# Redesigning a nanobody against a Pseudovibrio Hpt domain

The target was an Hpt domain-containing protein from Pseudovibrio.

Target sequence: MTVQKMDWSHLDRVTFGDASLQKQVLTMFCDQARDFIEQLRVVNASDEAVTILHTLKGSSRGIGANDLADFVEEEEMRCLAGEMIRLDDLFAEIRVVCEIIEGKAAS

Starting nanobody, numbered sequentially rather than by an antibody scheme: EVQLVESGGGLVQPGGSLRLSCAASGFTVNDYGMSWVRQAPGKGLEWVSYIWPHFDVANYADSVKGRFTISRDNSKNTLYLQMNSLRAEDTASYYCAREPESESEGEVWGQGTLVTVSS

Backbone model:
């Protein structure tokens, strides 16, 4: 099994190979994701949480974080069905992606 | 039903301007990465512009930077491509495309609108 947390070819494609733009978008994503984590601590199983998850799903796909996006989609579906969001698992998945992003930017 | 319908194409002289529209239904345009893609007669696809979901960030191919602007109007659920300083080499069918919902799905495409830049 090859688990790829970032599809770098996708990101290269949508940025047309512009490394500066790539860094900008990745930084914006991680800032957004951290903000959403704090919001989800407050709203958890609600219509507001569904909106946040839907946004995070789209943003994750936009940067090539497809495994994260799939996880977020599962949480979105659970929330729509009235189930509690698995917040600790979600936060762990976000942390993994952002650590990869920030590690690449530092190198 | 998820649909994208392009409009606004036509015949324009070099140096002119056009604004292409991509009316979306069945989904919210701001929630997805959206692209404009063009295909010149007898050529392959060229990705022209991309706009990120929820971010105020867009990107352009070098061939159109400074001349083309991608934007969204969320109240009309419509994606736009403002094309200025048009050149003959911009002649193509222009398509809007939405990023797929999942890795197992393909992009959603419109039917295209023809732009002809000619004297």
């Amino acid at each position: 099994m090859t688990v790829q947390k970032m599809d770098w070819s996708h990101l290269d494609r949508v940025t047309f190979g512009d490394a500066s733009l790539q860094k900008q978008v990745l930084t914006m994503f991680c800032d957004q994701a951290r903000d959403f984590i704090e919001q989800l601590r407050v709203v958890n199983a609600s219509d507001e949480a569904v909106t946040i998850l839907h946004t995070l799903k789209g943003s994750s796909r936009g940067i090539g974080a497809n495994d994260l996006a799939d996880f977020v989609e599962e949480e979105e579906m659970r929330c729509l069905a009235g189930e509690m969001i698995r917040l600790d698992d979600l936060f762990a998945e976000i942390r993994v992606v952002c650590e990869i992003i920030e590690g690449k930017a530092a190198s | 039903e998820v649909q994208l319908v392009e409009s606004g194409g036509g015949l324009v002289q070099p140096g002119g301007s056009l604004r292409l529209s991509c009316a979306a239904s069945g989904f919210t345009v701001n929630d997805y990465g959206m692209s404009w893609v063009r295909q010149a007669p007898g050529k392959g696809l060229e990705w022209v512009s991309y706009i990120w979901p929820h971010f105020d960030v867009a990107n352009y191919a070098d061939s159109v930077k400074g001349r083309f602007t991608i934007s969204r109007d969320n109240s009309k659920n419509t994606l736009y491509l403002q094309m200025n300083s048009l050149r003959a080499e911009d002649t193509a069918s222009y398509y809007c495309a939405r990023e797929p919902e999942s890795e197992s799905e393909g992009e959603v495409w419109g039917q295209g609108t023809l732009v002809t830049v000619s004297s």

All the structures and outcomes here come from computational prediction, and none was measured in a lab.

## N59L

The first variant replaced the binder's N59, in CDR2, with leucine. The starting design had no reliable placement on the target, so the asparagine had no known partners.

N59L came out behind in the prediction, and its pose was also uncertain. Swapping a polar amide for a branched hydrocarbon removed the side chain's ability to hydrogen bond, though no contacts showed whether that mattered.

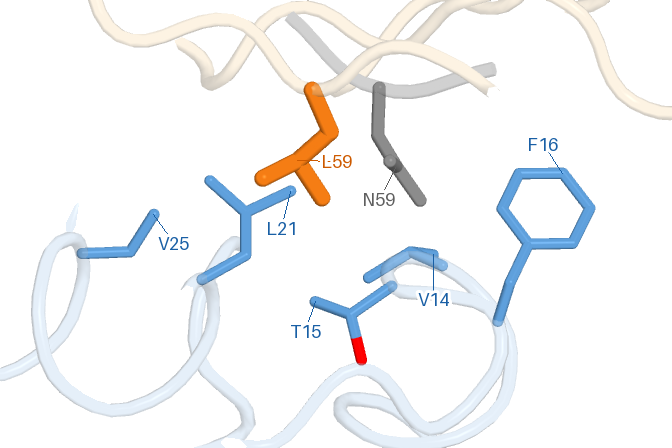
N59L near target V14, T15, F16, L21 and V25, with the old side chain in gray, the new one in orange and target residues in blue. Dashes in these pictures mark polar contacts in a single prediction; the description keeps to bonds found in a majority of the models.

## H54R

The binder's H54, another CDR2 residue without defined contacts, became arginine.

This variant was expected to be a weaker binder than the parent sequence. Arginine brought a longer side chain and a full positive charge, but with the complex still unresolved, neither could be singled out as the cause.

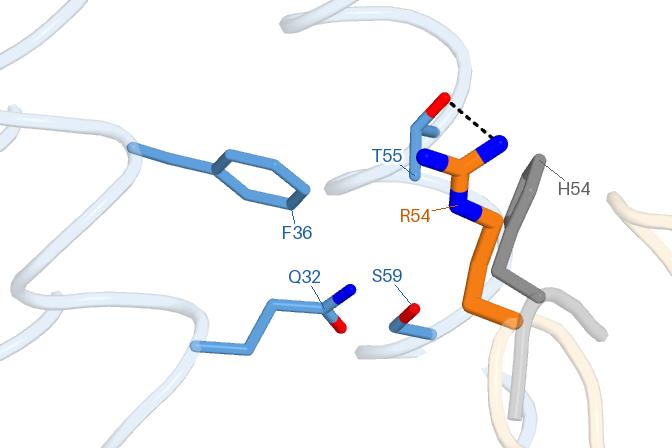
The binder's H54R substitution beside target Q32, F36, T55 and S59.

## E103Q

In the binder's CDR3, E103 had no established partner. Glutamine kept its shape while removing its negative charge.

The prediction put the variant about level with the parent sequence. Q103 lay against target N66 and hydrogen bonded to target D70, an acid that suits an amide better than it would a glutamate. Those contacts brought no overall advantage, and the substitution was not kept.

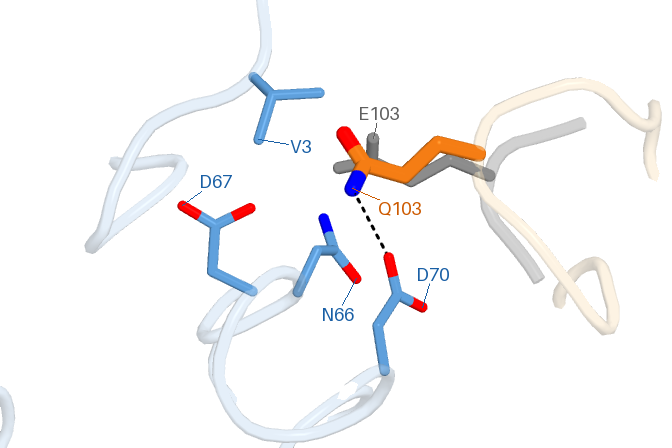
E103Q with target V3, N66, D67 and D70.

## P53V

Valine took the place of the binder's P53 in CDR2, whose position on the target could not yet be assigned.

The substitution was expected to reduce affinity, and no dependable pose emerged. Proline restricts the backbone, so it may have held the loop in a useful shape that valine could not maintain.

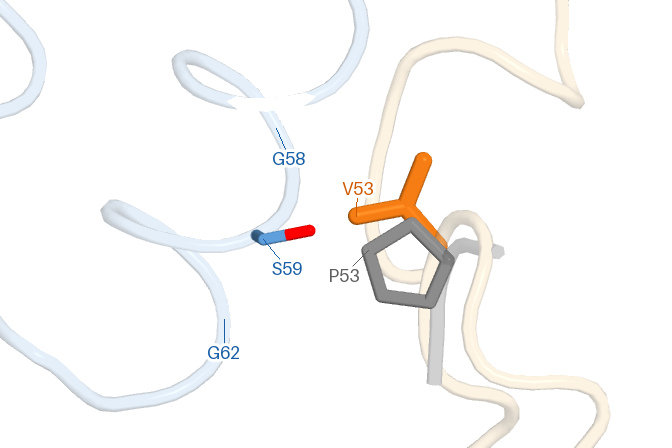
P53V alongside target G58, S59 and G62.

## S102Y

The binder's S102, in CDR3 and with no identifiable contacts, was exchanged for the much larger tyrosine.

Predicted binding was essentially unchanged. The nanobody still had no settled orientation, so there was no sign that the added ring had found a surface to rest on.

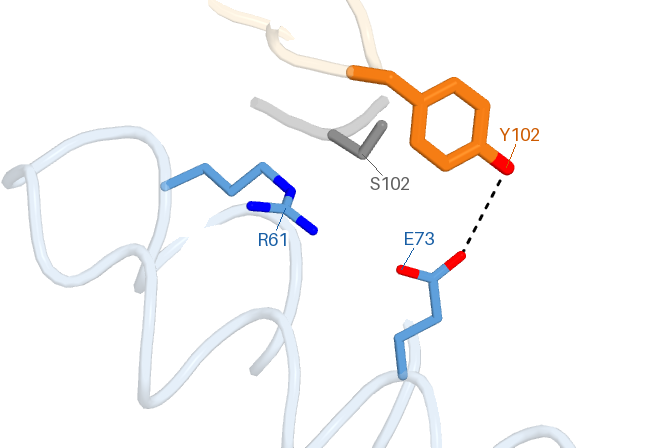
S102Y with target R61 and E73.

## D31G

This substitution removed the acidic side chain of the binder's D31 in CDR1. What the aspartate touched in the parent sequence was unknown.

The variant scored about the same and was not carried forward. G31 only grazed the target's H54 and G58. Glycine lets a loop approach closely but offers little to bind with, which may explain the lack of a gain.

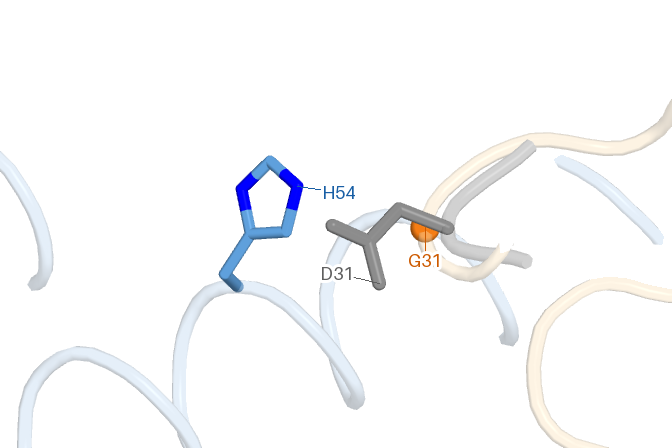
D31G next to the target's H54.

## E103Y

The binder's E103, still without assigned contacts, was changed again, this time to tyrosine.

Neither sequence came out clearly ahead in the prediction, and Y103 could not be placed with confidence. An acid, an amide and an aromatic ring had all fared alike, suggesting that little depended on this CDR3 side chain in the starting design.

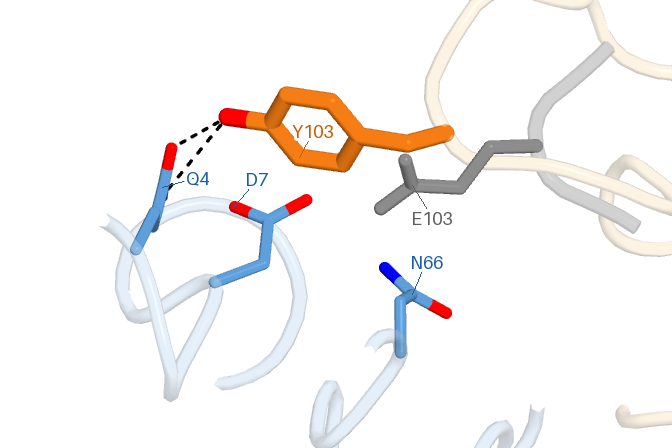
E103Y with target Q4, D7 and N66.

## Y50K

At the start of CDR2, the binder's Y50 was replaced by lysine. The parent sequence's uncertain pose gave no indication of what the tyrosine touched.

Y50K scored below the parent sequence and remained poorly placed. A flexible, charged chain is a poor imitation of a flat aromatic ring, so the loss of that ring was a plausible cause, although no contacts confirmed it.

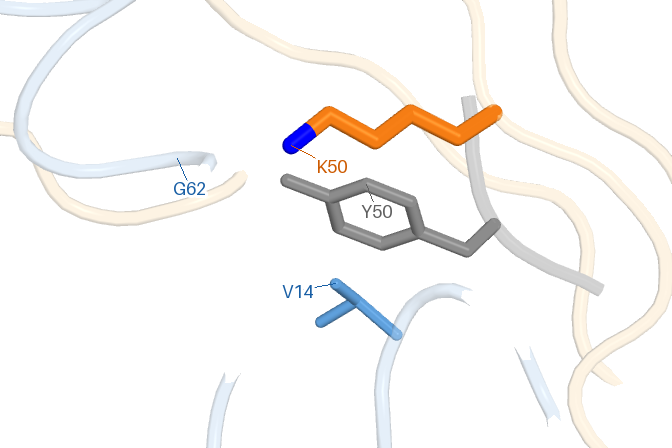
Y50K near target V14 and G62.

## D56M

The binder's D56, a CDR2 residue with no known target neighbors, became methionine.

The substitution was expected to leave affinity about where it was. The pose stayed ambiguous, and trading a negative charge for a hydrophobic chain revealed no preference at this position.

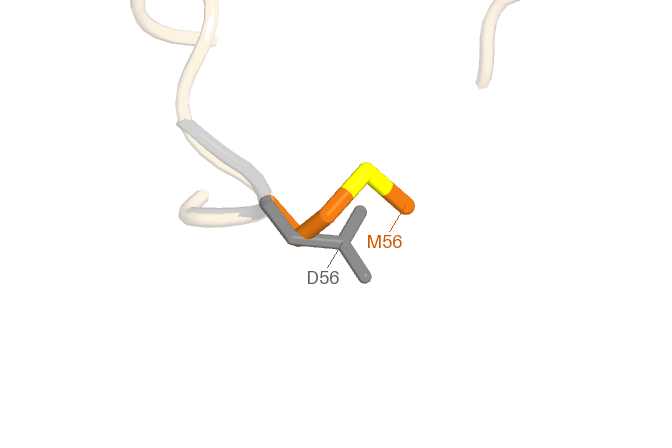
D56M, with no target residue close enough to be drawn.

## E101D

Aspartate shortened the binder's E101 in CDR3 by one methylene group while preserving its charge. No contacts had been established for the glutamate.

The two sequences finished roughly even in the prediction. D101 had no trustworthy placement either, and the exact reach of the acid appeared to matter little.

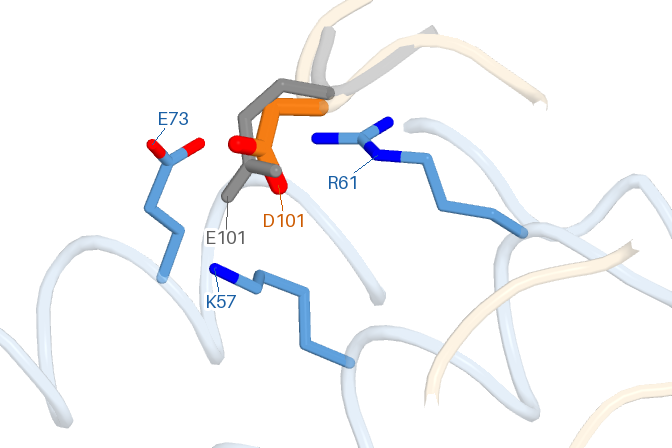
E101D with target K57, R61 and E73.

## E101R

The same unplaced glutamate, the binder's E101, next became arginine, reversing the charge.

The result was expected to be a weaker binder, again without a clear pose. Since aspartate had been tolerated, the position may have preferred a negative charge, or simply disfavored a long, positive side chain.

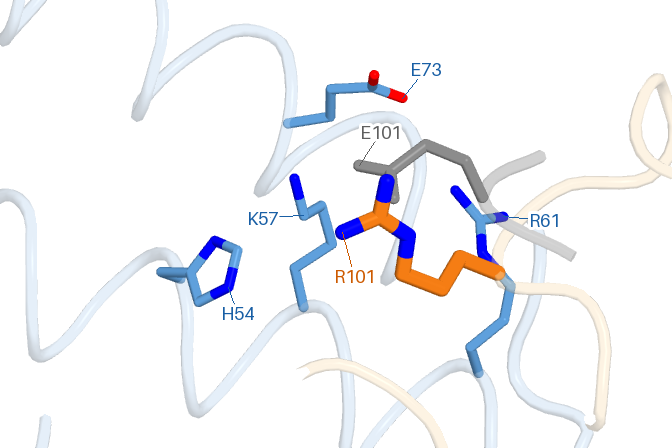
E101R with the target's H54, K57, R61 and E73.

## G33M

The binder's G33, in CDR1, had neither a side chain nor any defined contact. Methionine added a long, flexible hydrophobic group there.

G33M came out ahead in the prediction and became the new parent sequence. The nanobody now had a defined pose, with M33 packed against target V14 and G62, both in helices. Valine offers a nonpolar surface and glycine leaves the helix backbone exposed, so methionine probably filled space between them and helped seat the binder.

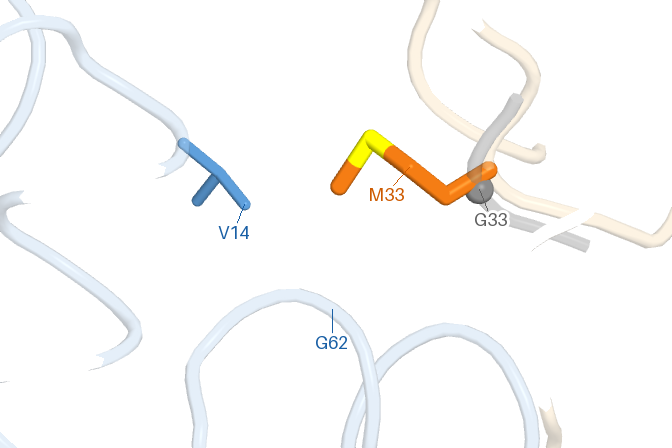
G33M beside target V14 and G62.

## Y50R

In the G33M parent sequence, the binder's Y50 rested against target V14 and F16. This variant put arginine in its place.

The substitution was expected to reduce affinity sharply, and the defined pose was lost. As with lysine earlier, a charged chain was probably a poor replacement for a ring that covered hydrophobic residues. Repulsion from the target's R13, next to V14, may have added to the cost.

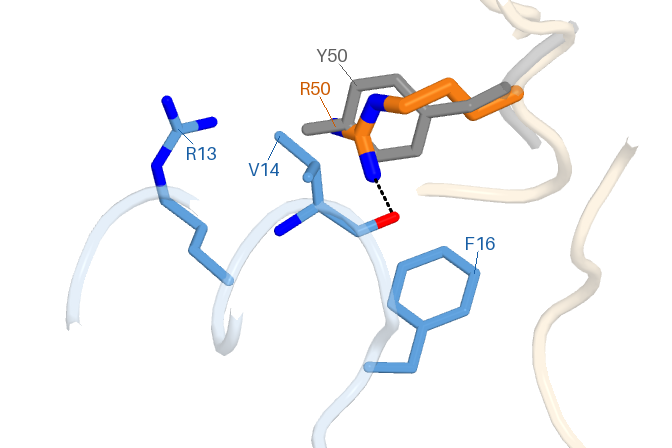
Y50R with target R13, V14 and F16.

## S102N

Even with the nanobody seated, its S102 made no consistent contact with the target. It was changed to asparagine, a slightly larger polar residue.

The variant scored level with the parent sequence. N102 found no lasting partner either. Together with the earlier tyrosine result, this suggested that the side chain here contributed little to the interface.

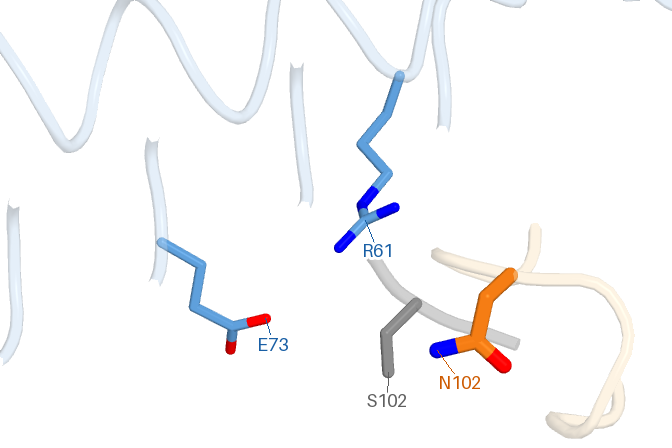
S102N with target R61 and E73.

## Y50M

Methionine offered an uncharged, hydrophobic alternative to the binder's Y50, which lay on target V14 and F16.

This variant scored far below the parent sequence and could no longer be placed reliably. Unwanted charge therefore could not explain every loss at this position. Lysine, arginine and methionine are all flexible, and all lack tyrosine's ring and hydroxyl. The likeliest reading was that the site needed a broad, rigid aromatic face, possibly with its polar tip.

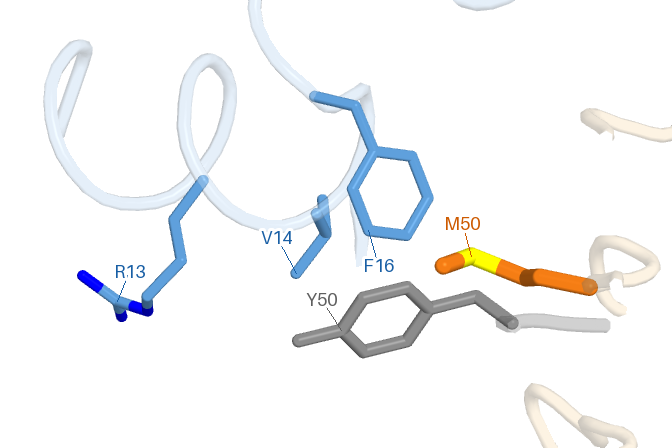
Y50M with target R13, V14 and F16.

## W52F

The binder's W52, in CDR2, contacted a largely nonpolar patch made of target V14, T15, V25, G62 and I63. Phenylalanine kept the position aromatic but made it smaller.

W52F was expected to enhance affinity, and it joined G33M in the parent sequence. F52 retained the tryptophan's partners and also reached target L11. Elsewhere in CDR2, the binder's F55 gained contact with target V25, its V57 with target L21, and its N59 with target T15. These gains suggested that the bulkier indole had been holding the loop away from the surface, and that the smaller ring let it settle closer.

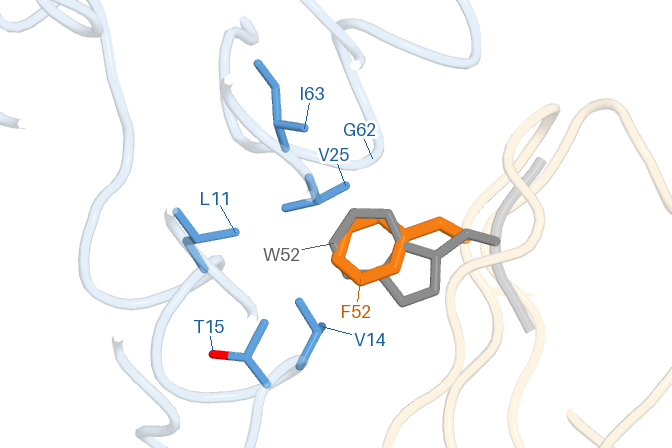
W52F among target L11, V14, T15, V25, G62 and I63.

## N59S

In the G33M+W52F parent sequence, the binder's N59 hydrogen bonded to the backbone of target T15 and lay against target T15, F16 and L21. Serine shortened the side chain while keeping it polar.

The variant came out far ahead in the prediction and was kept. The binder's S59 hydrogen bonded to the backbone of target V14 instead, staying against T15 and F16 but giving up L21. The binder's framework residue W47 also gained contact with target F16.

The shorter side chain probably allowed a closer approach, bringing W47 within reach while still pairing with exposed backbone. That would also fit the earlier setback with leucine, which is larger than serine and has no polar group, although it was tested in the starting design.

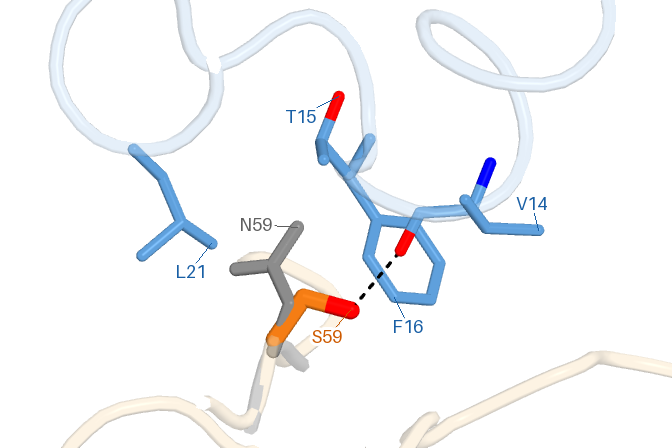
The binder's N59S substitution with target V14, T15, F16 and L21.

## The final design

The best design overall was G33M+W52F+N59S. It was expected to be a much stronger binder than the starting nanobody, and its interface was predicted with confidence.

Final sequence: EVQLVESGGGLVQPGGSLRLSCAASGFTVNDYMMSWVRQAPGKGLEWVSYIFPHFDVASYADSVKGRFTISRDNSKNTLYLQMNSLRAEDTASYYCAREPESESEGEVWGQGTLVTVSS

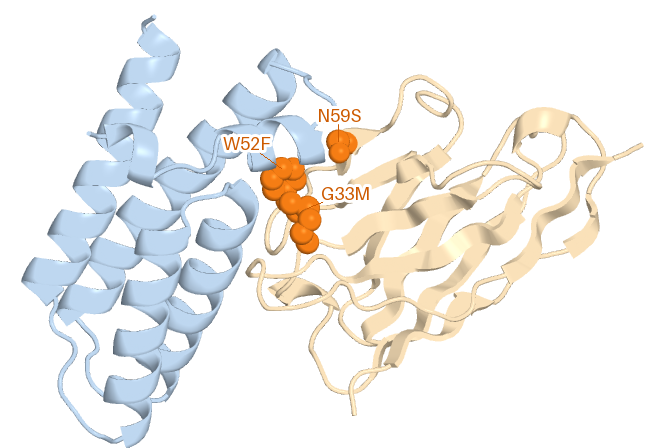
The final complex, with the target in pale blue, the binder in pale orange and the side chains that differ from the start as orange spheres.

## What this target wants from a binder

The predictions favored an interface carried mainly by CDR2, with closely fitted hydrophobic side chains at its center. At binder position 33 they preferred methionine to glycine, covering target V14 and G62. At position 52, phenylalanine suited the patch around target L11, V14, T15, V25 and G62 better than tryptophan. Position 50 favored tyrosine, which in the final model lay on target V14 and F16 and hydrogen bonded to target R13. Position 59 favored a small polar residue that could bond to the backbone of target V14, with framework residues W47 and A61 resting on target F16.

The rest of CDR2 extended this surface. The binder's P53 met target G58 and G62, and its H54 met target T55 and G58. Its F55 and V57 covered a mostly hydrophobic stretch including target L21, V25, M28 and F29, though neither was varied. Acidic binder residues met basic or polar target side chains: E99 formed a salt bridge with R13, E101 lay against R61, and D31 hydrogen bonded to the target's H54, although replacing D31 in the starting design had made little difference.

The predictions argued most strongly against flexible replacements for the binder's Y50. In the starting design they also disfavored leucine at 59, valine at 53 and arginine at 54 or 101, while the substitutions at 56, 102 and 103 changed little. Overall, they favored filling the space at position 33, keeping the ring at 50, and avoiding excess bulk at 52 and 59.